A nanobody against a Thermoplasmata hydrogenase maturation protease

A phenylalanine, set in a loop just after two nearby aspartates, was the most distinctive residue of the site on the target, a hydrogenase maturation protease from Thermoplasmata. All structures and binding effects described here were computed, and none was measured.

Target sequence: MSKIIVGVGNPLLGNDGIGIIIADMLRDMFKDIYYDIKIESSMAGGIEICEMIAGFDFAIIIDAYMGENEGNVRELSIDEYEGRVSHDVNFASAYNTLKNYIKMPELRIIGIEISDVDFGEISEEVKKAIPVVLNKIEEIMREKNACRES

Starting nanobody: QVQLQESGGGLVQTGGSLRLSCKASGRTSILKELAWSRQAPGKQREFVASIKVRNGGTYYSGSVKGRFTVSRDNAKETVYLQMNDLKPEDSAVYYCAALRVLYPGYSYENTIYWGRGTQVTVSS

Modelled complex:
Amino acid sequence: MSKIIVGVGNPLLGNDGIGIIIADMLRDMFKDIYYDIKIESSMAGGIEICEMIAGFDFAIIIDAYMGENEGNVRELSIDEYEGRVSHDVNFASAYNTLKNYIKMPELRIIGIEISDVDFGEISEEVKKAIPVVLNKIEEIMREKNACRES
Amino acid sequence: QVQLQESGGGLVQTGGSLRLSCKASGRTSILKELAWSRQAPGKQREFVASIKVRNGGTYYSGSVKGRFTVSRDNAKETVYLQMNDLKPEDSAVYYCAALRVLYPGYSYENTIYWGRGTQVTVSS
């Protein structure tokens, strides 16, 4: 089972860099544990992310989304996940269209709620989300390895 | 519709000082934050310092805190970076950046303006 994790964000924009930070941490955590997983970082919009994950069996997207409860962690459905609009196409539209023509992965989306975007480092509230996201991803990875059924 | 022009780069000895300037022009009323970033050869562009337009709040990366000071002159539409106690590791192209007021679902094309950069070289 080929797997990819994509951390999405802009590392120059404070809280919006959280997906990138988590991807970097996962790369260190998983390097001696999982050998069948690719971990990528991207600042791109929905079409590029769809191209990046195409052909994999399983994908996790880690991205920030705007809201009032900074630091909240949720698993998002594809319909809830707008992603980063690219060429007037959001992620869900691109994924659902491509799924009809090429292999697209089973998809899990981990969202981190942020209240604003500014230059600098992530806020203390968003830092508190890091262990929550890491634990969730480890749980998903255990599920995918334990759920190898014939 | 926002243009950023950096100036003040150059060659300086270790321990020396430089002051960078960035003049903003065009539709500057939509800007919420101005910043400096830098990129050394073969490295990723990194955040250096920022200043919020509304309240003047400043933020610094850990590598420059205590040595660099960002400030702004509203009348001149200019942001400054005072760099003191410079080290060879500070050598980079320094970019001015401006962040506009954001919409839900923003993208890079709609949110950040970049200057062309100014070279800072710190010799040992």

Residues are numbered sequentially along each chain, without an antibody scheme. At the outset, the target's Phe119 lay against the binder's Glu33, Ala35, Phe47, Ser50, Ala97, Leu99 and Ile112. The binder's Lys32 and Lys52 formed salt bridges with the target's Asp116 and Asp118, respectively.

(1) Valine in place of Tyr108, in CDR3, appeared inconsequential for predicted binding. The tyrosine had only grazed the target's Met43, so there was probably little to lose. Valine rested against the target's Asp16 and the binder's Leu102 reached the target's Met66, but the starting design was kept.

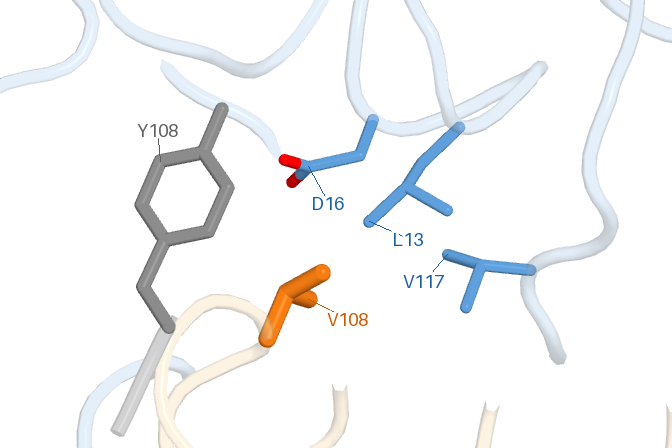
Valine (orange) in place of Tyr108 (gray, overlaid on the new pose), with target Leu13, Asp16 and Val117 (blue). These views use one predicted model apiece and draw its polar contacts as dashes; the description keeps to bonds found in a majority of the models.

(2) Relative to the starting design, methionine in place of Glu33, leucine in place of Gly105 and histidine in place of Tyr108 made a poorer predicted binder. Glu33, in CDR1, had lain against the target's Asp118 and Phe119 and hydrogen-bonded to the latter's backbone, whereas the two CDR3 residues made only glancing contact. Methionine's side chain cannot form that bond well, but without a reliable pose no swap could be singled out.

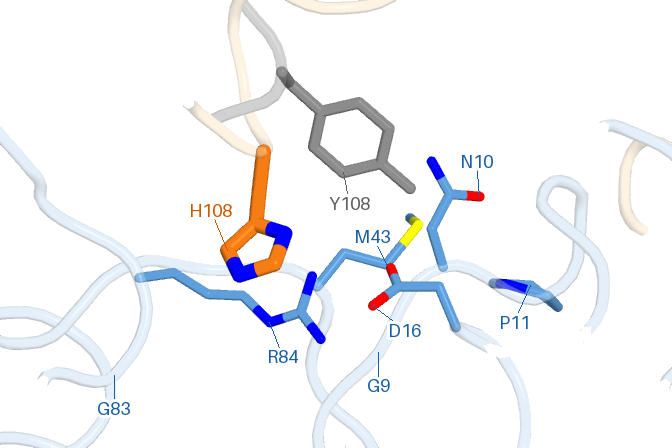
Histidine in place of Tyr108, overlaid on the earlier pose near target Asp16, Met43 and Arg84.

(3) With methionine in place of Lys32, leucine in place of Glu33 and isoleucine in place of Tyr108, the binder was predicted to bind more weakly. Its placement was uncertain. The CDR1 swaps removed the charge that paired with the target's Asp116 and the polar groups suited to the backbone of Val117 and Phe119, a plausible cost.

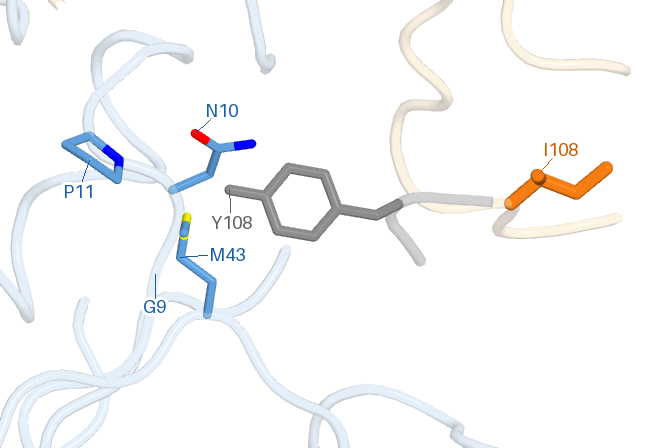
Isoleucine in place of Tyr108, overlaid on the earlier pose near target Asn10, Pro11 and Met43.

(4) Threonine in place of Tyr108 appeared to make no difference to computed binding and was not retained. This fitted the tyrosine's marginal contact at that stage, although threonine's own position could not be established.

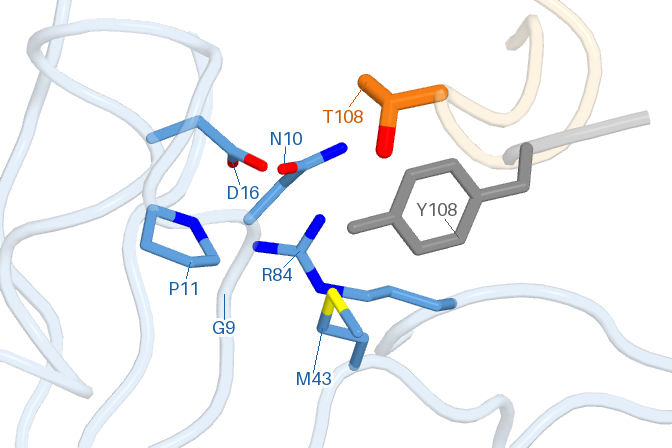
Threonine in place of Tyr108, overlaid on the earlier pose near target Asp16, Met43 and Arg84.

(5) Compared with the starting design, leucine in place of Ser50 gave a poorer predicted binder. This small CDR2 residue had sat against the target's Phe119. Leucine may have crowded the ring, though no dependable pose was available to show it.

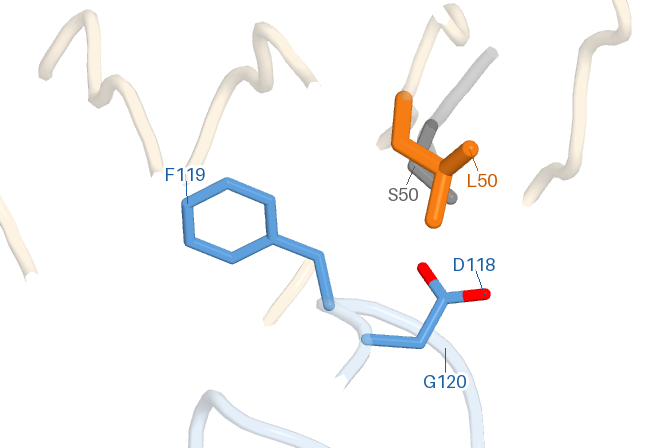
Leucine in place of Ser50, with target Asp118, Phe119 and Gly120.

(6) Following the introduction of proline in place of Ala98, modelled binding was weaker. The alanine, near the start of CDR3, had scarcely met the target's Phe119, and the new complex was ill defined. Proline lacks a backbone amide hydrogen and may have distorted the support for the binder's neighboring Ala97 and Leu99.

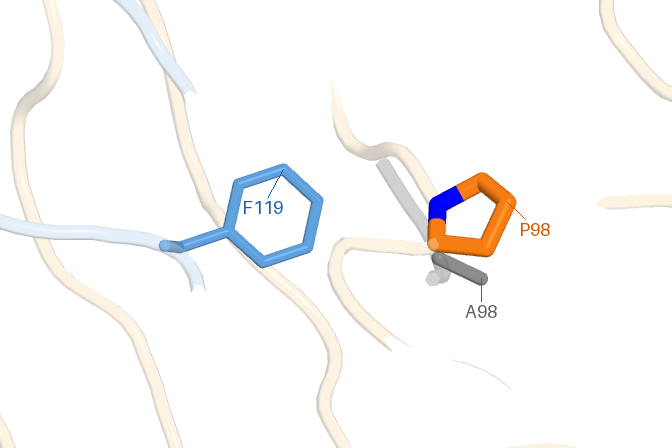
Proline in place of Ala98, overlaid on the earlier pose beside target Phe119.

(7) Phenylalanine in place of Leu99, isoleucine in place of Leu102 and threonine in place of Tyr108 together appeared detrimental to predicted binding. Leu99 had nestled against the target's Leu13, Asp118 and Phe119, and Leu102 against Val117. Since the threonine alone had been neutral, suspicion fell on the reshaped leucine positions, but the pose was too uncertain to say more.

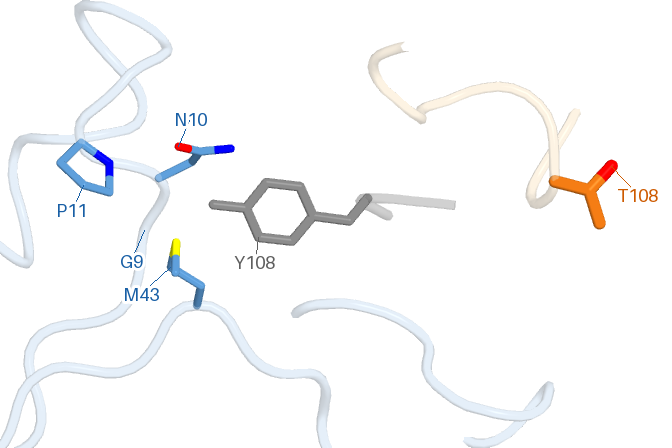
Threonine in place of Tyr108, overlaid on the earlier pose near target Gly9, Asn10 and Met43.

(8) Against the starting design, isoleucine in place of Ala98, serine in place of Leu99 and histidine in place of Tyr106 yielded a poorer predicted binder. Of the original residues, only Leu99 had made substantial contact. Serine would offer the target's Leu13 and Phe119 much less hydrophobic surface, though this candidate neither isolated that effect nor gave a trustworthy pose.

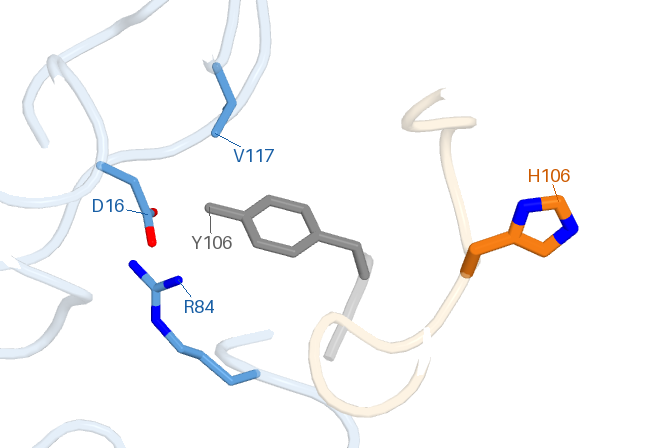
Histidine in place of Tyr106, with target Asp16, Arg84 and Val117.

(9) With glycine in place of Ser107, the binder was predicted to bind more strongly, and this became the best design so far. Both residues merely brushed the target's Val85, so contacts did not explain the gain. Glycine may have allowed CDR3 a more favorable backbone conformation.

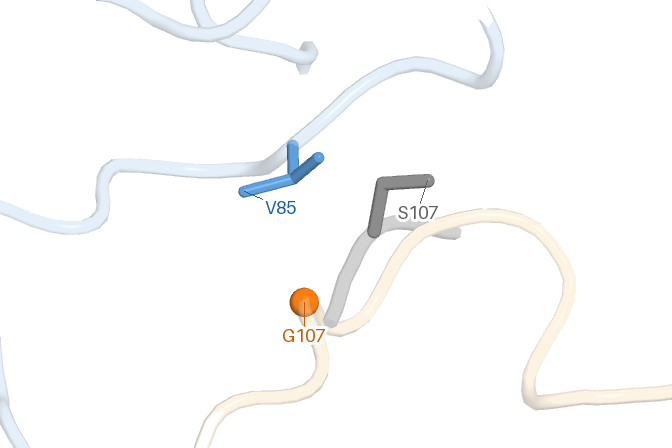
Glycine in place of Ser107, with the old binder overlaid on the new pose beside target Val85.

(10) Glutamine in place of Glu33 appeared detrimental to computed binding and was set aside. It removed a negative charge close to the target's Asp118 while preserving the packing on Asp118 and Phe119 and the hydrogen bond to the Phe119 backbone. These contacts offered no reason for the loss.

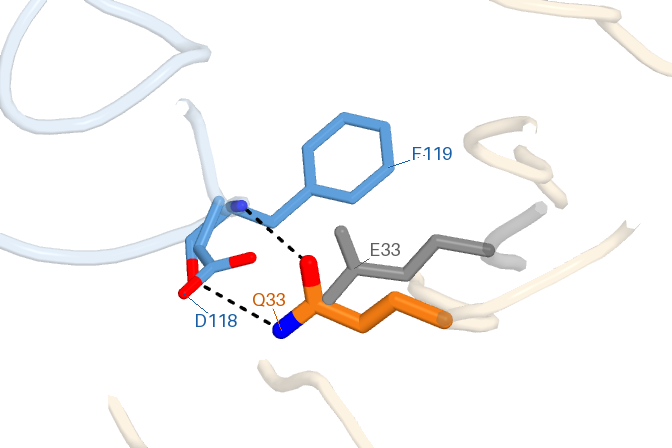
Glutamine in place of Glu33, with target Asp118 and Phe119.

(11) Relative to the best design so far, histidine in place of Leu99 made a far poorer predicted binder. No convincing pose emerged. A flat, polar ring was probably a bad match for the space that leucine had filled by the target's Leu13 and Phe119.

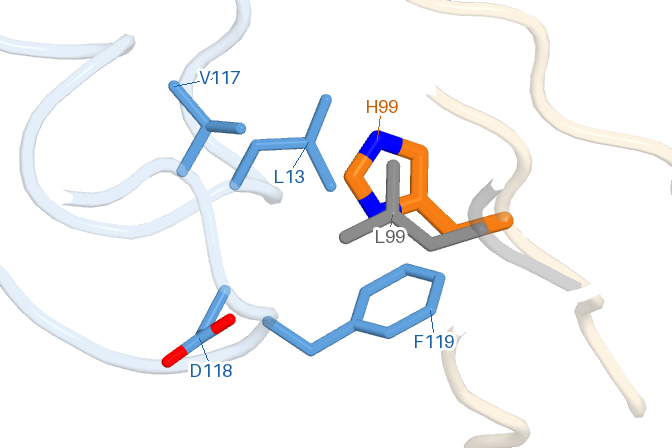
Histidine in place of Leu99, with target Leu13, Val117, Asp118 and Phe119.

(12) Given glutamine in place of Glu33, serine in place of Gly57 and proline in place of Asn110, the binder was predicted to bind much more strongly. All three swaps were carried forward. Glutamine kept its hold on the target's Asp118 and Phe119, and position 57, in CDR2, still had no steady contact. Proline lay against the target's Leu13 and Val117, where asparagine had made no lasting contact, and may also have stiffened CDR3. It was a plausible contributor, especially as glutamine alone had been unfavorable, but it was never tested separately.

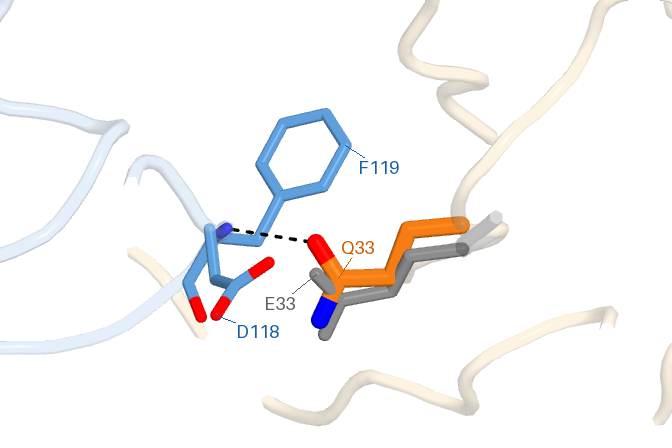
Glutamine in place of Glu33, with target Asp118 and Phe119.

(13) Histidine in place of Tyr108 appeared highly detrimental to predicted binding. In the best design so far, this once peripheral tyrosine hydrogen-bonded to the target's Asp16 and Arg84 and packed against both, as well as Tyr65, Met66 and Val117. Histidine retained only Met66, presumably being too short to span the same space. The earlier tolerance at this position had belonged to a different interface.

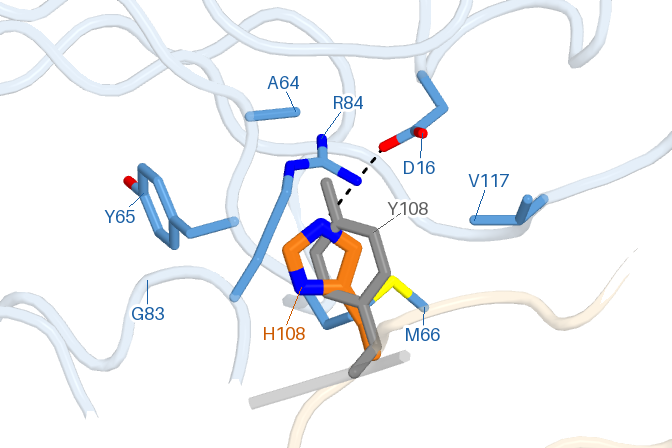
Histidine in place of Tyr108, with target Asp16, Tyr65, Met66, Arg84 and Val117.

(14) Compared with the best design so far, serine in place of Pro104 made a better predicted binder and was adopted. Proline had lacked a steady contact, whereas serine lay against the target's Val85. The binder's Tyr106 also gained packing on the target's Tyr65 and used its backbone to hydrogen-bond with Glu82 and the backbone of Met66. Releasing proline's constraint may have let this stretch of CDR3 settle onto the target.

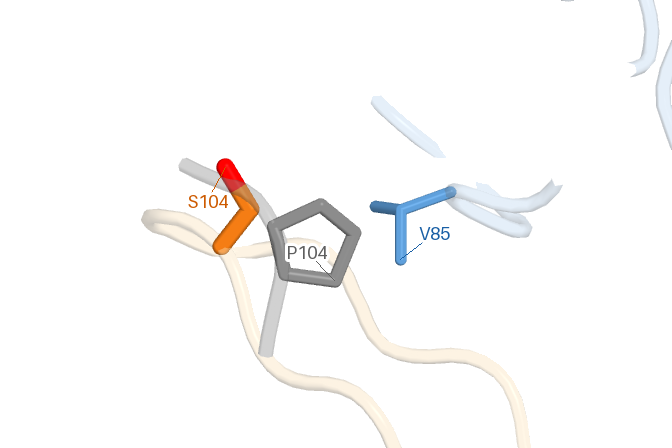
Serine in place of Pro104, with the old binder overlaid on the new pose beside target Val85.

(15) With isoleucine in place of Leu34, serine in place of Gly107 and proline in place of Glu109, modelled binding was much weaker. Position 34, in CDR1, had no steady contact either way. Serine lost glycine's backbone hydrogen bond to the target's Glu82, and proline kept Arg84 but gave up Val85 and Ser86. The binder's Leu99, Val101 and Tyr103 lost contact with the target's Asp118, Val117 and Met66, respectively, although its Arg45 reached Leu12. This suggested a wider displacement of CDR3, with no swap individually accountable.

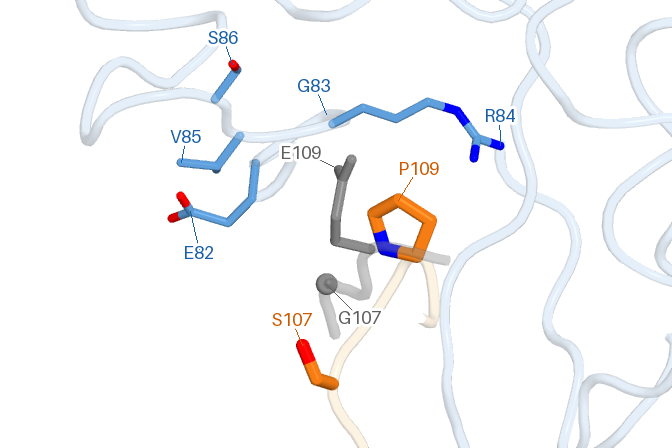
Proline in place of Glu109 and serine in place of Gly107, with target Glu82, Arg84, Val85 and Ser86.

(16) Histidine in place of Leu99 again appeared highly detrimental to computed binding. It hydrogen-bonded to the backbone of the target's Val117 and still touched Phe119, but no longer packed on Leu13 or Asp118. The binder's Lys32 lost its own bond to that backbone and its salt bridge to Asp118, and its Glu109 left the target's Arg84. The new polar contact seemed to come at the expense of both packing and a neighbor's interactions.

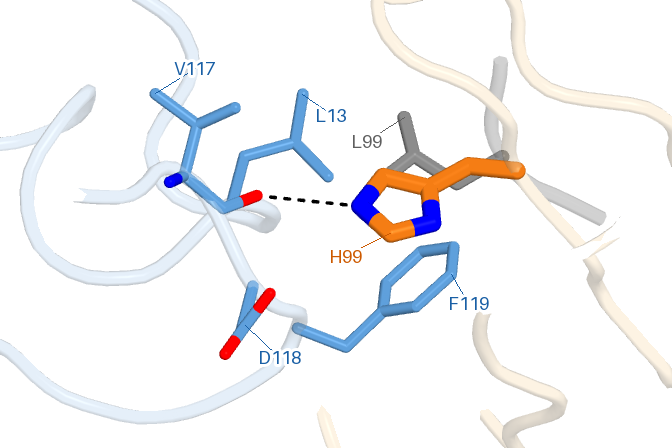
Histidine in place of Leu99, with target Leu13, Val117, Asp118 and Phe119.

(17) Relative to the best design so far, valine in place of Leu102 made an equivalent predicted binder and was not kept. By now the leucine only skimmed the target's Val85, so losing that touch probably mattered little.

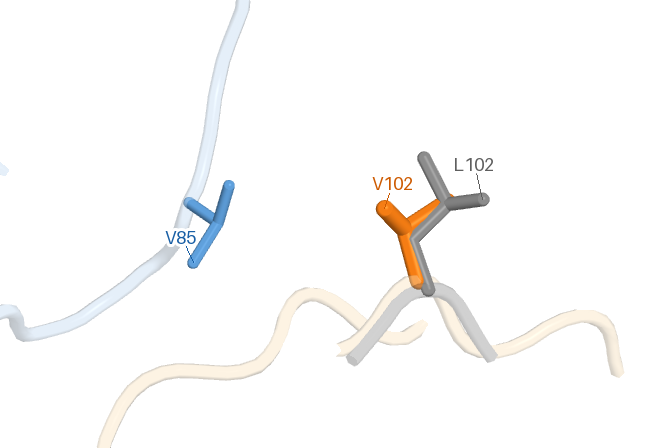
Valine in place of Leu102, with target Val85.

(18) With arginine in place of Lys52, tyrosine in place of Ala97 and asparagine in place of Ser104, the binder was predicted to bind far more weakly. Each preserved its predecessor's contact, with the target's Asp118, Phe119 and Val85, respectively. However, the binder's Phe47 parted from the target's Phe119 and Gly120, and its Gln33 from Asp118, while its Ile112 gained Leu12. The bulky tyrosine may have pushed the phenylalanine loop aside, though its effect was not isolated.

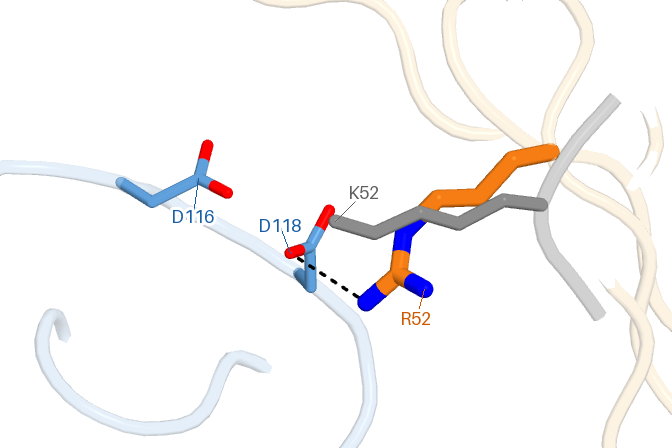
Arginine in place of Lys52, with target Asp116 and Asp118.

The best design overall was candidate 14, which carried Gln33, Ser57, Ser104, Gly107 and Pro110. It was predicted to bind far better than the starting nanobody, with a confidently modelled interface.

Final nanobody: QVQLQESGGGLVQTGGSLRLSCKASGRTSILKQLAWSRQAPGKQREFVASIKVRNGSTYYSGSVKGRFTVSRDNAKETVYLQMNDLKPEDSAVYYCAALRVLYSGYGYEPTIYWGRGTQVTVSS

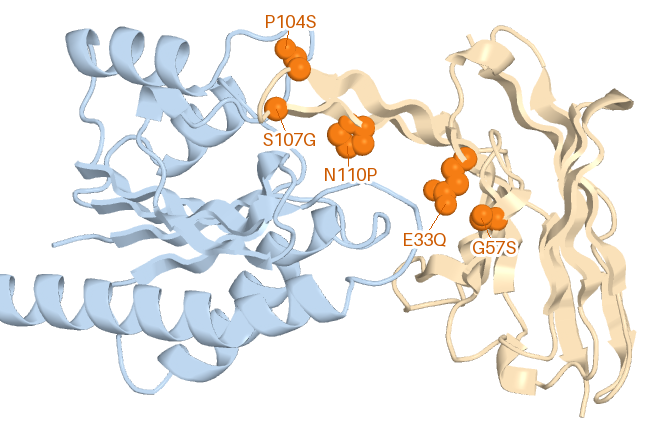
The final complex, with the target in pale blue, the binder in pale orange and the swapped side chains as orange spheres.

The predictions favored a binder that enclosed the target's Phe119, with small side chains at positions 35, 50 and 97, phenylalanine at 47, and aliphatic Leu99 and Ile112 also reaching the target's Leu13. Along the adjacent acidic loop, they favored lysines at binder positions 32 and 52 for the target's Asp116 and Asp118, and a side chain at 33 able to hydrogen-bond to the Phe119 backbone.

In CDR3, the favored arrangement placed Tyr108 between the target's Asp16, Tyr65, Met66 and Arg84, with Glu109 along Arg84 to Ser86 and Pro110 on Leu13. Serine at 104 and glycine at 107 were preferred, probably because they let the binder's backbone approach the target's Met66 and Glu82. The predictions argued against histidine at 99 or at the engaged position 108, proline at 98 and leucine at 50. Less certainly, they also argued against added bulk at 97, proline at 109 and nonpolar residues at 32 and 33.